Fitting an antibody to a mycobacterial SCP domain

A surface that mixes aromatic rings with amides, histidines and an acidic side chain poses a chemical problem: a binder must cover the rings without leaving polar groups buried and unpaired. Here that surface belongs to an SCP domain-containing protein from Mycobacterium, and the binder is an antibody Fv. All structures and binding effects come from a computer model's assessment of the interface, not from measurement.

Target sequence: MLLGAPAVASEEPDQPLLDLINQQRAQAQPPCAPLHQNLQLQAAADQHAHDLATNGWRDNHIGSDGSTPFQRIDATGYRWKAAAENQAQNYSDQAVVTWWMNSPGHQANMLNCRYTDAGTASVSNSDGIYAVAVFAAPG

Starting design: VH: EVTLKESGPALVKPTQTLTLTCTFSGFSLSNSDADLGWIRQPPGKALEWLANIYLFDQTLYNPSLKNRLTISKDTSKNQVVLTMTNMDPVDTATYYCAREGQSGIDVWGQGTMVTVSS VL: DIQMTQSPSSLSASVGDRVTITCLASEDIKNLLAWYQQKPGKAPKLLIYAALKLKSGVPSRFSGSGSGTDYTLTISSLQPEDFATYYCQQSKNGLITFGGGTKVEIK

Modelled complex:
């Protein structure tokens, strides 16, 4: 191994928001298959998370440009037969997933086994993080 | 802008069923962040949560009161309705419609006072 | 049922004092805790959510701390407008329980 390497301090692992969601899906009753990262859905999630962080929290899922979650997905060219979006503001991705799992509507989206693809984003500003998860089943 | 307004009777006799309606605007119950519910507060006493309604008509009730409560929604009228059976003078309270968002219960109606007496 | 034990039930303090209010949950509520301020005749207002996060527009003298079962609201320098009743509230599993409230009175 490398000589002279400093002792590595113990750190909490940084996990992508999608990995945390898939951990919950694996533990569900019944368990769901993991969601596959999709770059088009990620682009939709990135757009909305950035919009929330830049232009302010909006609790109705509507972008500052008037877009709905479905319009944002459509704009990427992803064809879907079912889709949903979760959004949150919090202090960490783990806190977001904890909150979603304790909110029946958000939990239902995360644990819906019909979804196979997802895109996620977490964007920081001085107010905290803004997290978006987009879930879909291709059409 | 999100608004909530409670409506219903100010006076109810013991044993009667209370029906309260919350009319809302500025959001849709079709998204996972659109949770509406009811909270009451007897005069001079603590807040008590009653019920919430969620996406896909999922409902949760205060376990101590669940046998007396029904919550439902009419999305075409932007309304959520609470019924509470077998009213008693101890149920005298201000009843609030409230929305639980990501940031806790962040929108409250003005409240409606319901008095239960003969 | 998760019970929330809030203490004290009332307190008196002077302007400028540091005030602390505590809530104990009957089980781990995973920081799913909010704090509310209520003035007479008014609906409650959200101060703190997720145990620690200050609601936008709330003065920075308010702060939340704690984890697990033990949570605290602190007012670092009490102001005349902070005379109110304060409630904690948990939401684990979507079931909501409020604490009994703390009435803060100005000496």
């Amino acid at each position: 191994m490398l000589l002279g390497a400093p002792a590595v301090a113990s750190e909490e692992p940084d996990q992508p928001l999608l990995d945390l969601i898939n951990q919950q899906r694996a533990q569900a009753q019944p368990p769901c298959a993991p969601l596959h990262q999709n770059l088009q859905l990620q682009a939709a999630a990135d757009q909305h998370a950035h919009d929330l962080a830049t232009n302010g929290w909006r609790d109705n899922h509507i972008g500052s440009d008037g877009s709905t979650p479905f319009q944002r997905i459509d704009a990427t060219g992803y064809r879907w037969k079912a889709a949903a979006e979760n959004q949150a503001q919090n202090y960490s991705d783990q806190a977001v997933v904890t909150w979603w799992m304790n909110s029946p509507g958000h939990q239902a989206n995360m644990l819906n086994c019909r979804y196979t693809d997802a895109g996620t984003a977490s964007v920081s500003n001085s107010d905290g993080i803004y997290a978006v998860a987009v879930f879909a089943a291709p059409g | 802008e999100v608004t909530l307004k409670e409506s219903g009777p100010a006076l109810v006799k013991p044993t009667q069923t209370l029906t309260l309606t919350c009319t809302f605007s500025g959001f849709s119950l079709s998204n996972s962040d659109a949770d509406l519910g009811w909270i009451r507060q007897p005069p001079g006493k603590a807040l008590e949560w009653l019920a919430n309604i969620y996406l896909f008509d999922q409902t949760l009730y205060n376990p101590s009161l669940k046998n007396r409560l029904t919550i439902s929604k009419d999305t075409s009228k932007n309304q959520v309705v609470l019924t509470m059976t077998n009213m008693d003078p101890v149920d005298t309270a201000t009843y609030y419609c409230a929305r639980e968002g990501q940031s806790g219960i962040d929108v409250w109606g003005q409240g409606t006072m319901v008095t239960v007496s003969s | 049922d998760i019970q929330m034990t809030q203490s004290p039930s009332s307190l008196s303090a002077s302007v400028g004092d540091r005030v602390t209010i505590t809530c104990l949950a009957s089980e781990d509520i995973k920081n799913l805790l909010a704090w509310y301020q209520q003035k007479p005749g008014k609906a409650p207002k959200l101060l703190i959510y997720a145990a620690l996060k200050l609601k936008s527009g709330v003065p920075s003298r308010f702060s939340g701390s704690g984890s697990g079962t033990d949570y605290t609201l602190t007012i670092s320098s009490l102001q005349p407008e902070d005379f109110a009743t304060y409630y904690c509230q948990q939401s684990k599993n979507g079931l909501i329980t409020f604490g009994g409230g703390t009435k803060v009175e100005i000496k």

The prefixes H: and L: mark the antibody's heavy and light chains, and target residues have no prefix. Numbering is sequential along each chain rather than by an antibody scheme. Each variant is made from and compared with the baseline, the best design so far.

What does H:Q58->P + L:S91->D do? In the starting design, H:Q58 in CDR-H2 grazes P104 and G105, and L:S91 in CDR-L3 grazes N102.

Prediction: The variant comes out far behind, and the model cannot place it reliably. Proline may distort the backbone, or aspartate may bring an unpaired charge to the interface.

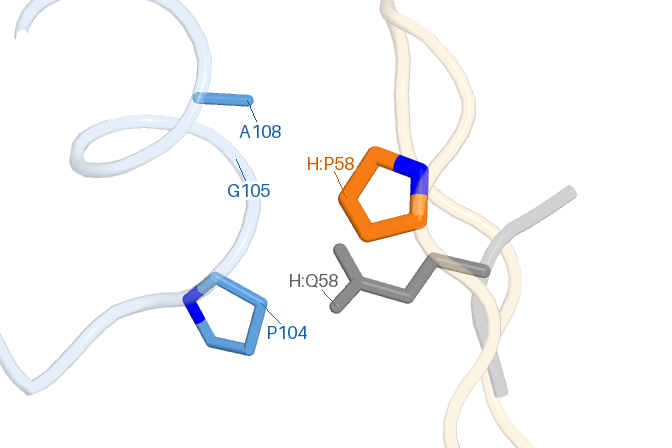
H:Q58->P near P104, G105 and A108, with the old side chain gray, the new one orange and target residues blue. Each close-up shows one of several predicted models, with close polar atoms joined by dashes; some don't hold up in repeat predictions, and the text doesn't count them.

How does L:S91->V + L:N93->Y fare? Both lie in CDR-L3, where the serine brushes N102 and the asparagine makes a backbone hydrogen bond with it.

Prediction: The pair is predicted to destabilize the complex, leaving no dependable pose. A backbone bond can survive a side-chain swap, so the bulkier residues may instead upset the loop's shape.

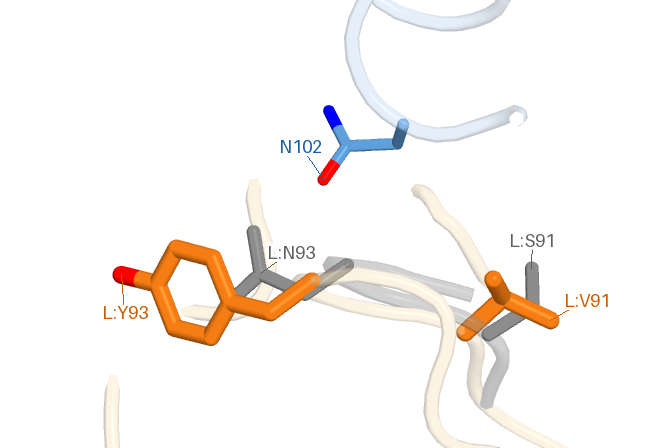
L:N93->Y and L:S91->V beside N102, with the variant laid onto the earlier pose.

What follows from H:S32->P + H:D33->S + L:L32->I? In CDR-H1, H:S32 skims E85 and N109, while H:D33 lies against H61 and H106 and hydrogen-bonds to them. L:L32 in CDR-L1 rests on W99 and N102.

Prediction: This variant falls far behind, and its placement is uncertain. A stiffened loop, lost histidine contacts or an altered fit against W99 could each be responsible.

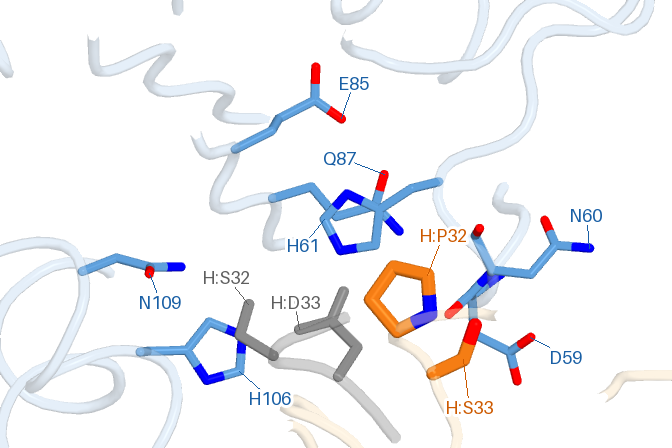
H:D33->S and H:S32->P near H61, E85, H106 and N109, overlaid on the earlier pose.

What happens with H:R99->K + L:K53->L? The CDR-H3 arginine lies against D59 in a salt bridge. The CDR-L2 lysine runs along N90 and Y91 and hydrogen-bonds to the backbone of D127.

Prediction: These edits are predicted to stabilize the complex greatly, and both enter the baseline. H:K99 keeps the salt bridge. L:L53 gives up the D127 bond but still covers N90 and Y91, and L:A50 now meets Y91 too. Leucine plausibly covers the ring without the cost of stripping water from a charge, though either edit could drive the gain.

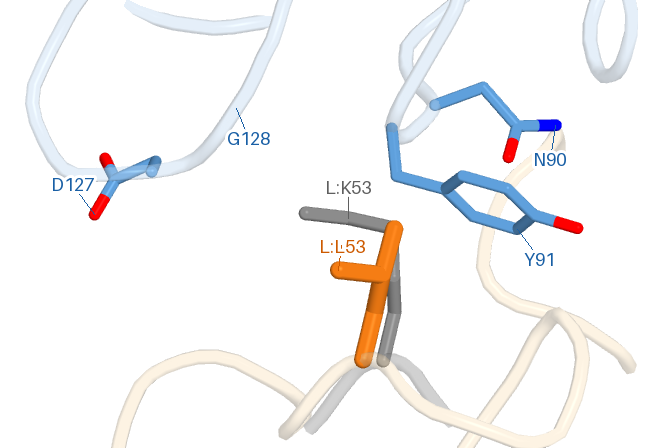
L:K53->L with N90, Y91, D127 and G128.

Where does L:N31->M + L:L53->V land? L:N31 in CDR-L1 hydrogen-bonds to Y91, and L:L53 covers N90 and Y91.

Prediction: It comes out behind the baseline. Methionine only brushes Y91, valine keeps Y91 but loses N90, and L:K30 slips off T98. Losing a polar partner and shortening a side chain probably loosen the fit around the tyrosine.

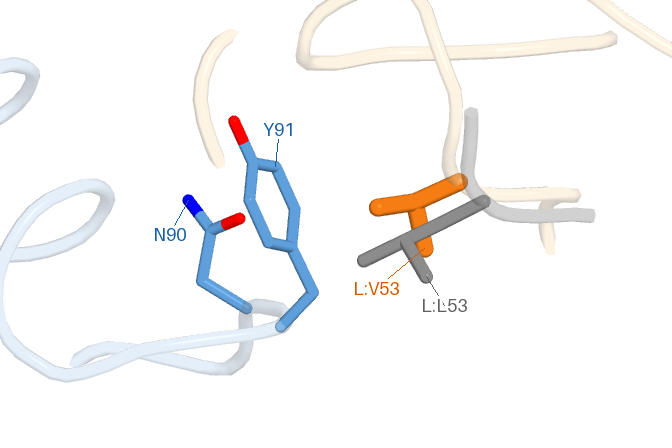
L:L53->V beside N90 and Y91.

What is the effect of H:Q102->S + L:L32->R? H:Q102 in CDR-H3 contacts W57, A88 and Q89 and hydrogen-bonds to the Q89 backbone. L:L32 sits against the helical residues T98, W99 and N102.

Prediction: The complex is predicted to be strongly destabilized, with no reliable arrangement. Serine probably lacks glutamine's reach, and arginine puts a long, charged group where leucine supplies nonpolar packing.

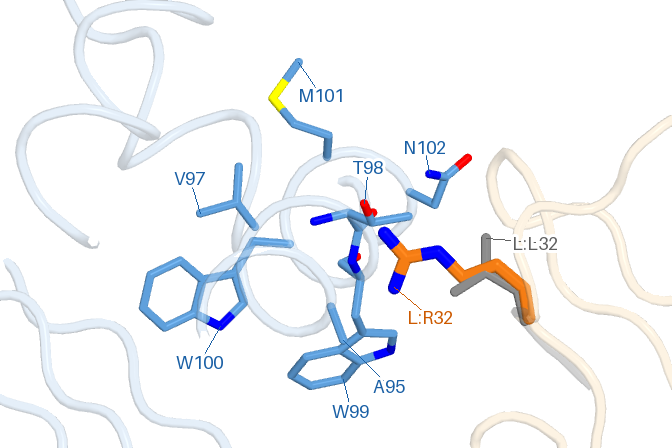
L:L32->R among target residues including T98, W99 and N102, overlaid on the earlier pose.

How does H:S103->P + L:A50->S compare? H:S103 in CDR-H3 only just reaches Q89, and L:A50 in CDR-L2 rests on Y91.

Prediction: The variant comes out ahead, and both edits are carried forward. Proline settles against W99, while serine keeps the Y91 contact and adds a hydrogen bond to N90. Either may help: a rigid nonpolar ring suits tryptophan, and a small hydroxyl suits an amide.

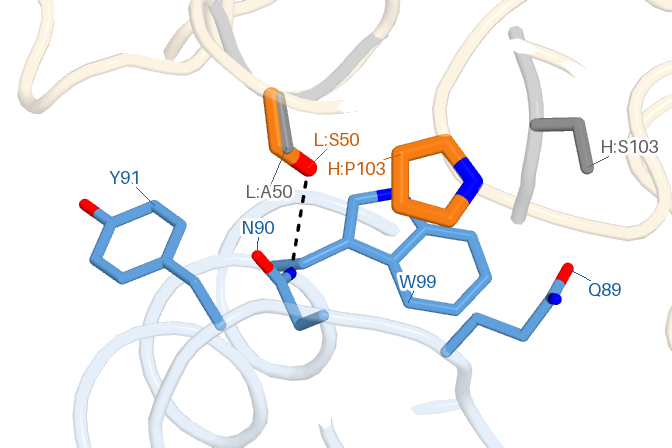
H:S103->P and L:A50->S near Q89, N90, Y91 and W99, with the old binder laid onto the new pose.

What comes of H:Y54->L + H:P103->L + L:K92->T? H:Y54 in CDR-H2 leans on P104, H:P103 leans on W99, and L:K92 in CDR-L3 skims N102.

Prediction: The set is predicted to destabilize the complex severely, and no trustworthy pose emerges. Leucine is nonpolar, but it offers neither tyrosine's flat face nor proline's backbone restraint, which may matter here.

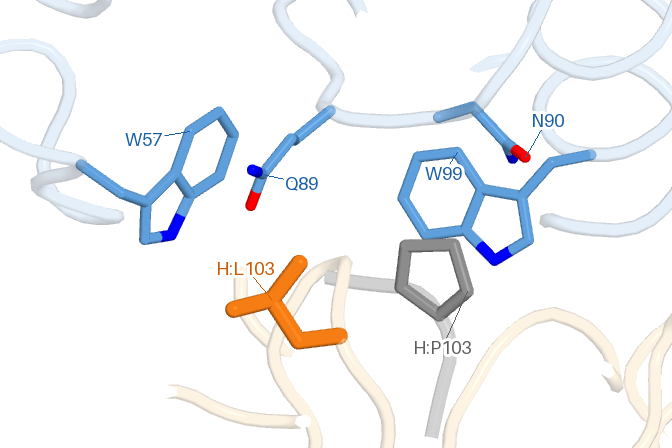
H:P103->L with W57, Q89, N90 and W99.

What about H:Y54->F + L:L32->H + L:L53->S? H:Y54 contacts P104, L:L32 lies along T98, W99 and N102, and L:L53 covers N90 and Y91.

Prediction: This combination comes out far behind and cannot be placed with confidence. Phenylalanine keeps the aromatic ring, so suspicion falls more on making both leucines polar, although the tyrosine hydroxyl is not tested alone.

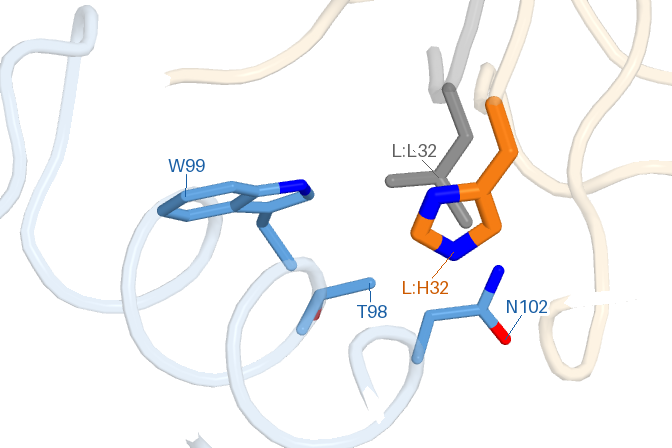
L:L32->H beside T98, W99 and N102.

Does L:K30->I + L:S50->A shift the balance? L:K30 in CDR-L1 touches T98, while L:S50 hydrogen-bonds to N90 and rests on Y91.

Prediction: The pair is predicted to destabilize the complex. Isoleucine keeps T98, alanine keeps Y91, and H:L60 picks up P104, but the N90 hydrogen bond is gone. That loss is a plausible cause, as is removing the lysine's charge.

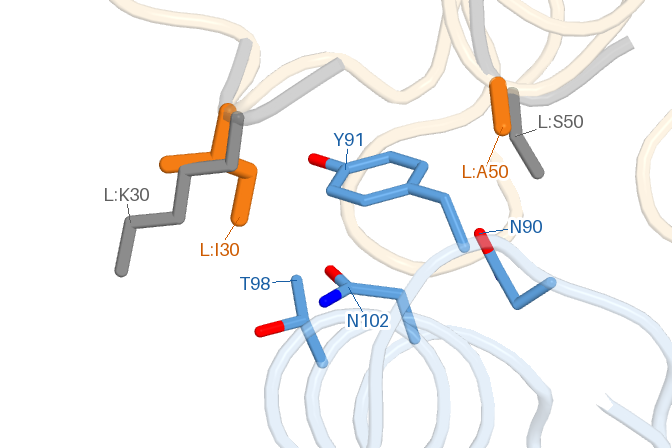
L:S50->A and L:K30->I with N90, Y91, T98 and N102.

How does the complex respond to L:L53->I + L:G94->L? L:L53 lies over N90 and Y91, and L:G94 in CDR-L3 shares a backbone-to-backbone hydrogen bond with N102.

Prediction: The variant ends up far behind. Isoleucine makes no lasting target contact, and L:L94 meets P104, Q107 and A108 in place of the N102 bond. The added packing apparently cannot repay these losses. Glycine may allow a close backbone approach, and isoleucine's earlier branching may fit poorly at L:53.

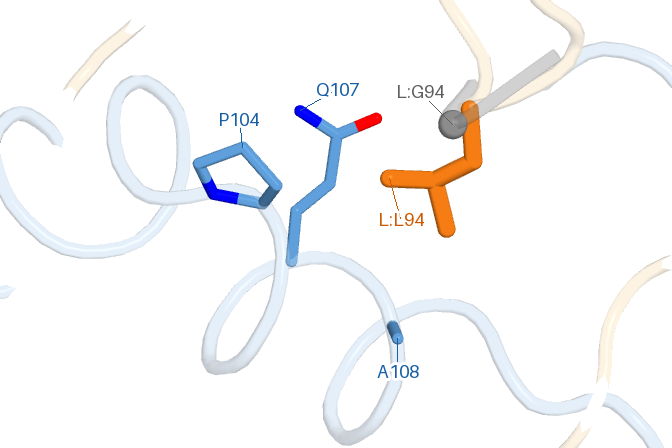
L:G94->L near P104, Q107 and A108, with the old binder laid onto the new pose.

What does H:P103->S + L:K30->I bring? The proline sits against W99 and the lysine against T98.

Prediction: It comes out behind. Serine touches W99 and even hydrogen-bonds to it, and isoleucine keeps T98, but L:Y49 loses its packing with Q89, as does L:S50 with Y91. Proline may help seat the neighboring light chain. However, L:K30->I also appears in an earlier losing variant and could carry part of the cost in both.

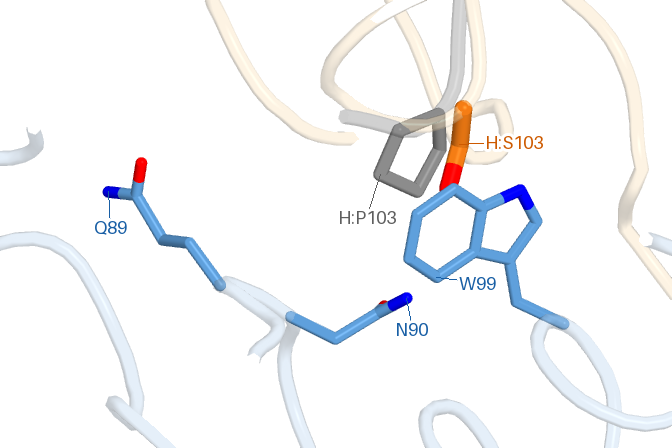
H:P103->S with Q89, N90 and W99.

Where does H:D33->I + H:L55->W + H:F56->N leave the design? H:D33 contacts and hydrogen-bonds to H61 and H106. In CDR-H2, H:L55 rests on G105 and H:F56 on A108.

Prediction: Together they are predicted to stabilize the complex, and all join the baseline. Isoleucine lies against H61 without the histidine bonds, and asparagine merely grazes G105 and A108. Tryptophan covers G105 and N109 and hydrogen-bonds to the G105 backbone. Elsewhere, H:Y54 reaches G105 and H:Q102 gains packing and a hydrogen bond with Q87, while H:D35 loses its bond to target S103. Glycine leaves room on a helix for a broad ring, so tryptophan is a plausible contributor, though its share is not isolated.

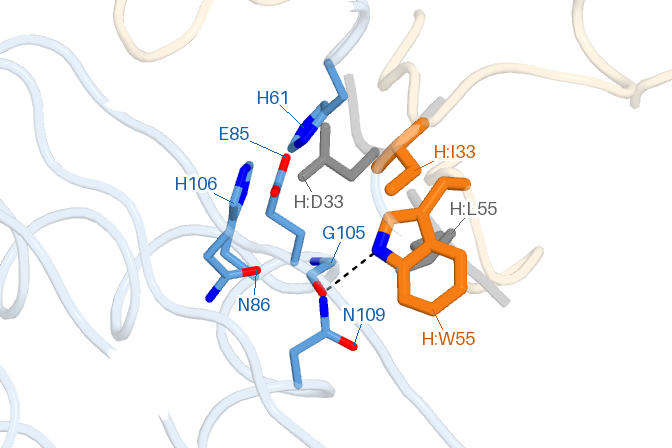
H:D33->I and H:L55->W near H61, G105, H106 and N109.

What results from L:S50->F + L:K92->L? The serine bonds to N90 and touches Y91, while the lysine has only glancing contact with N102.

Prediction: This variant falls behind. Phenylalanine spreads over N90, Y91, A95 and T98 but loses the hydrogen bond, and leucine still just skims N102. H:Q102 loses its hold on Q87 and its backbone bond with Q89, suggesting that the large ring shifts how CDR-H3 sits.

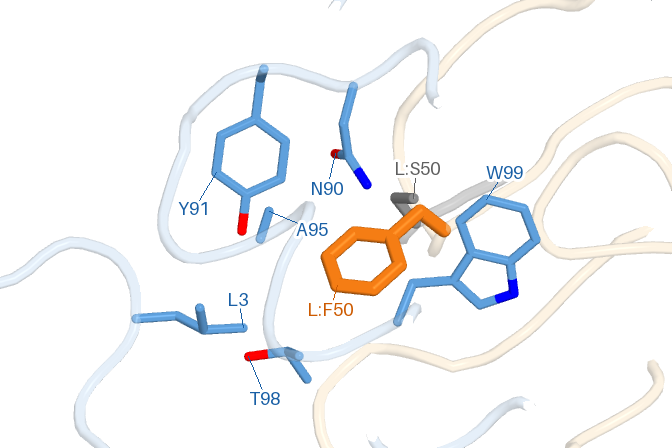
L:S50->F among N90, Y91, A95, T98 and W99.

How does H:D35->Y + L:Y49->K + L:S91->T perform? H:D35 in CDR-H1 brushes target S103 and H106, the framework residue L:Y49 rests on Q89, and L:S91 grazes N102.

Prediction: The edits are predicted to destabilize the complex. H:Y35 finds no stable contact, lysine touches and hydrogen-bonds to Q89, and threonine skims W99 and N102. H:I33 gains H106, H:L60 gains P104 and H:E100 gains W99, but H:Q102 loses its Q87 bond and L:L53 leaves Y91. These mixed changes do not clearly explain the result.

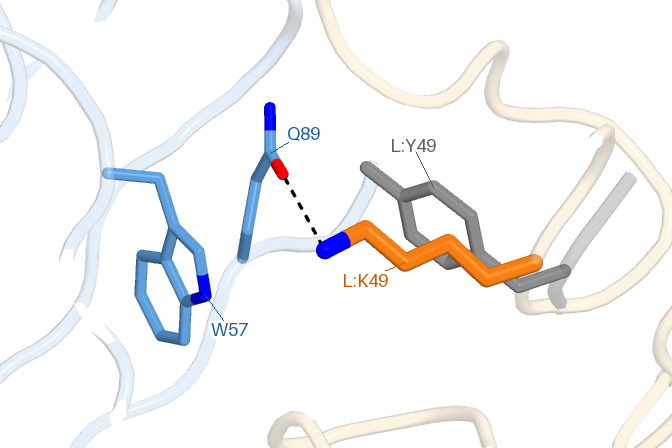
L:Y49->K beside W57 and Q89.

What does H:G101->K + L:L32->T do? The CDR-H3 glycine lightly contacts D59 and W99, and the leucine lies along T98, W99 and N102.

Prediction: The variant comes out far behind, with no settled pose. Although D59 offers an opposite charge, there may be no room for lysine, and threonine may be too short and polar to replace leucine.

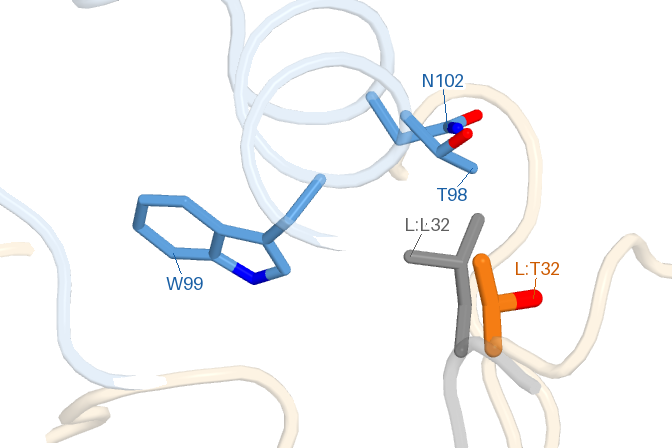
L:L32->T beside T98, W99 and N102.

The best design overall carries H:D33->I + H:L55->W + H:F56->N + H:R99->K + H:S103->P + L:A50->S + L:K53->L. It comes out far ahead of the start in the prediction, and its interface is modelled with confidence.

Final design: VH: EVTLKESGPALVKPTQTLTLTCTFSGFSLSNSIADLGWIRQPPGKALEWLANIYWNDQTLYNPSLKNRLTISKDTSKNQVVLTMTNMDPVDTATYYCAKEGQPGIDVWGQGTMVTVSS VL: DIQMTQSPSSLSASVGDRVTITCLASEDIKNLLAWYQQKPGKAPKLLIYSALLLKSGVPSRFSGSGSGTDYTLTISSLQPEDFATYYCQQSKNGLITFGGGTKVEIK

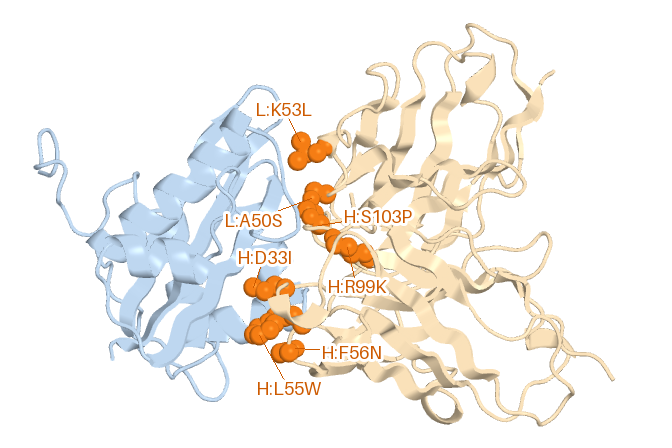
The whole final complex, with the target pale blue, the binder pale orange and side chains that differ from the start as orange spheres.

For this target, the predictions favor closely fitted packing around W99 and Y91, bordered by hydrogen bonds. At W99 they favor proline at H:103 and leucine at L:32. Every variant replacing that leucine falls far behind, though always alongside other edits. Around N90 and Y91, they favor leucine at L:53, a small hydroxyl at L:50 and an amide at L:31.

Along P104 to N109, the favored design places aromatic rings at H:54 and H:55. It also sets isoleucine at H:33 against H61, pairs lysine at H:99 with D59, and uses glutamine at H:102 to bond with H61, Q87 and the Q89 backbone. L:N93 and L:G94 hold N102 through backbone bonds.

Because edits come in groups, these preferences are inferences. The predictions argue against polar or beta-branched replacements for L:L32 and L:L53, bulk at L:50, L:91, L:94 or H:101, and proline at H:32 or H:58. They also caution against gaining extra packing at the cost of the hydrogen bonds to Q87, N90 and N102.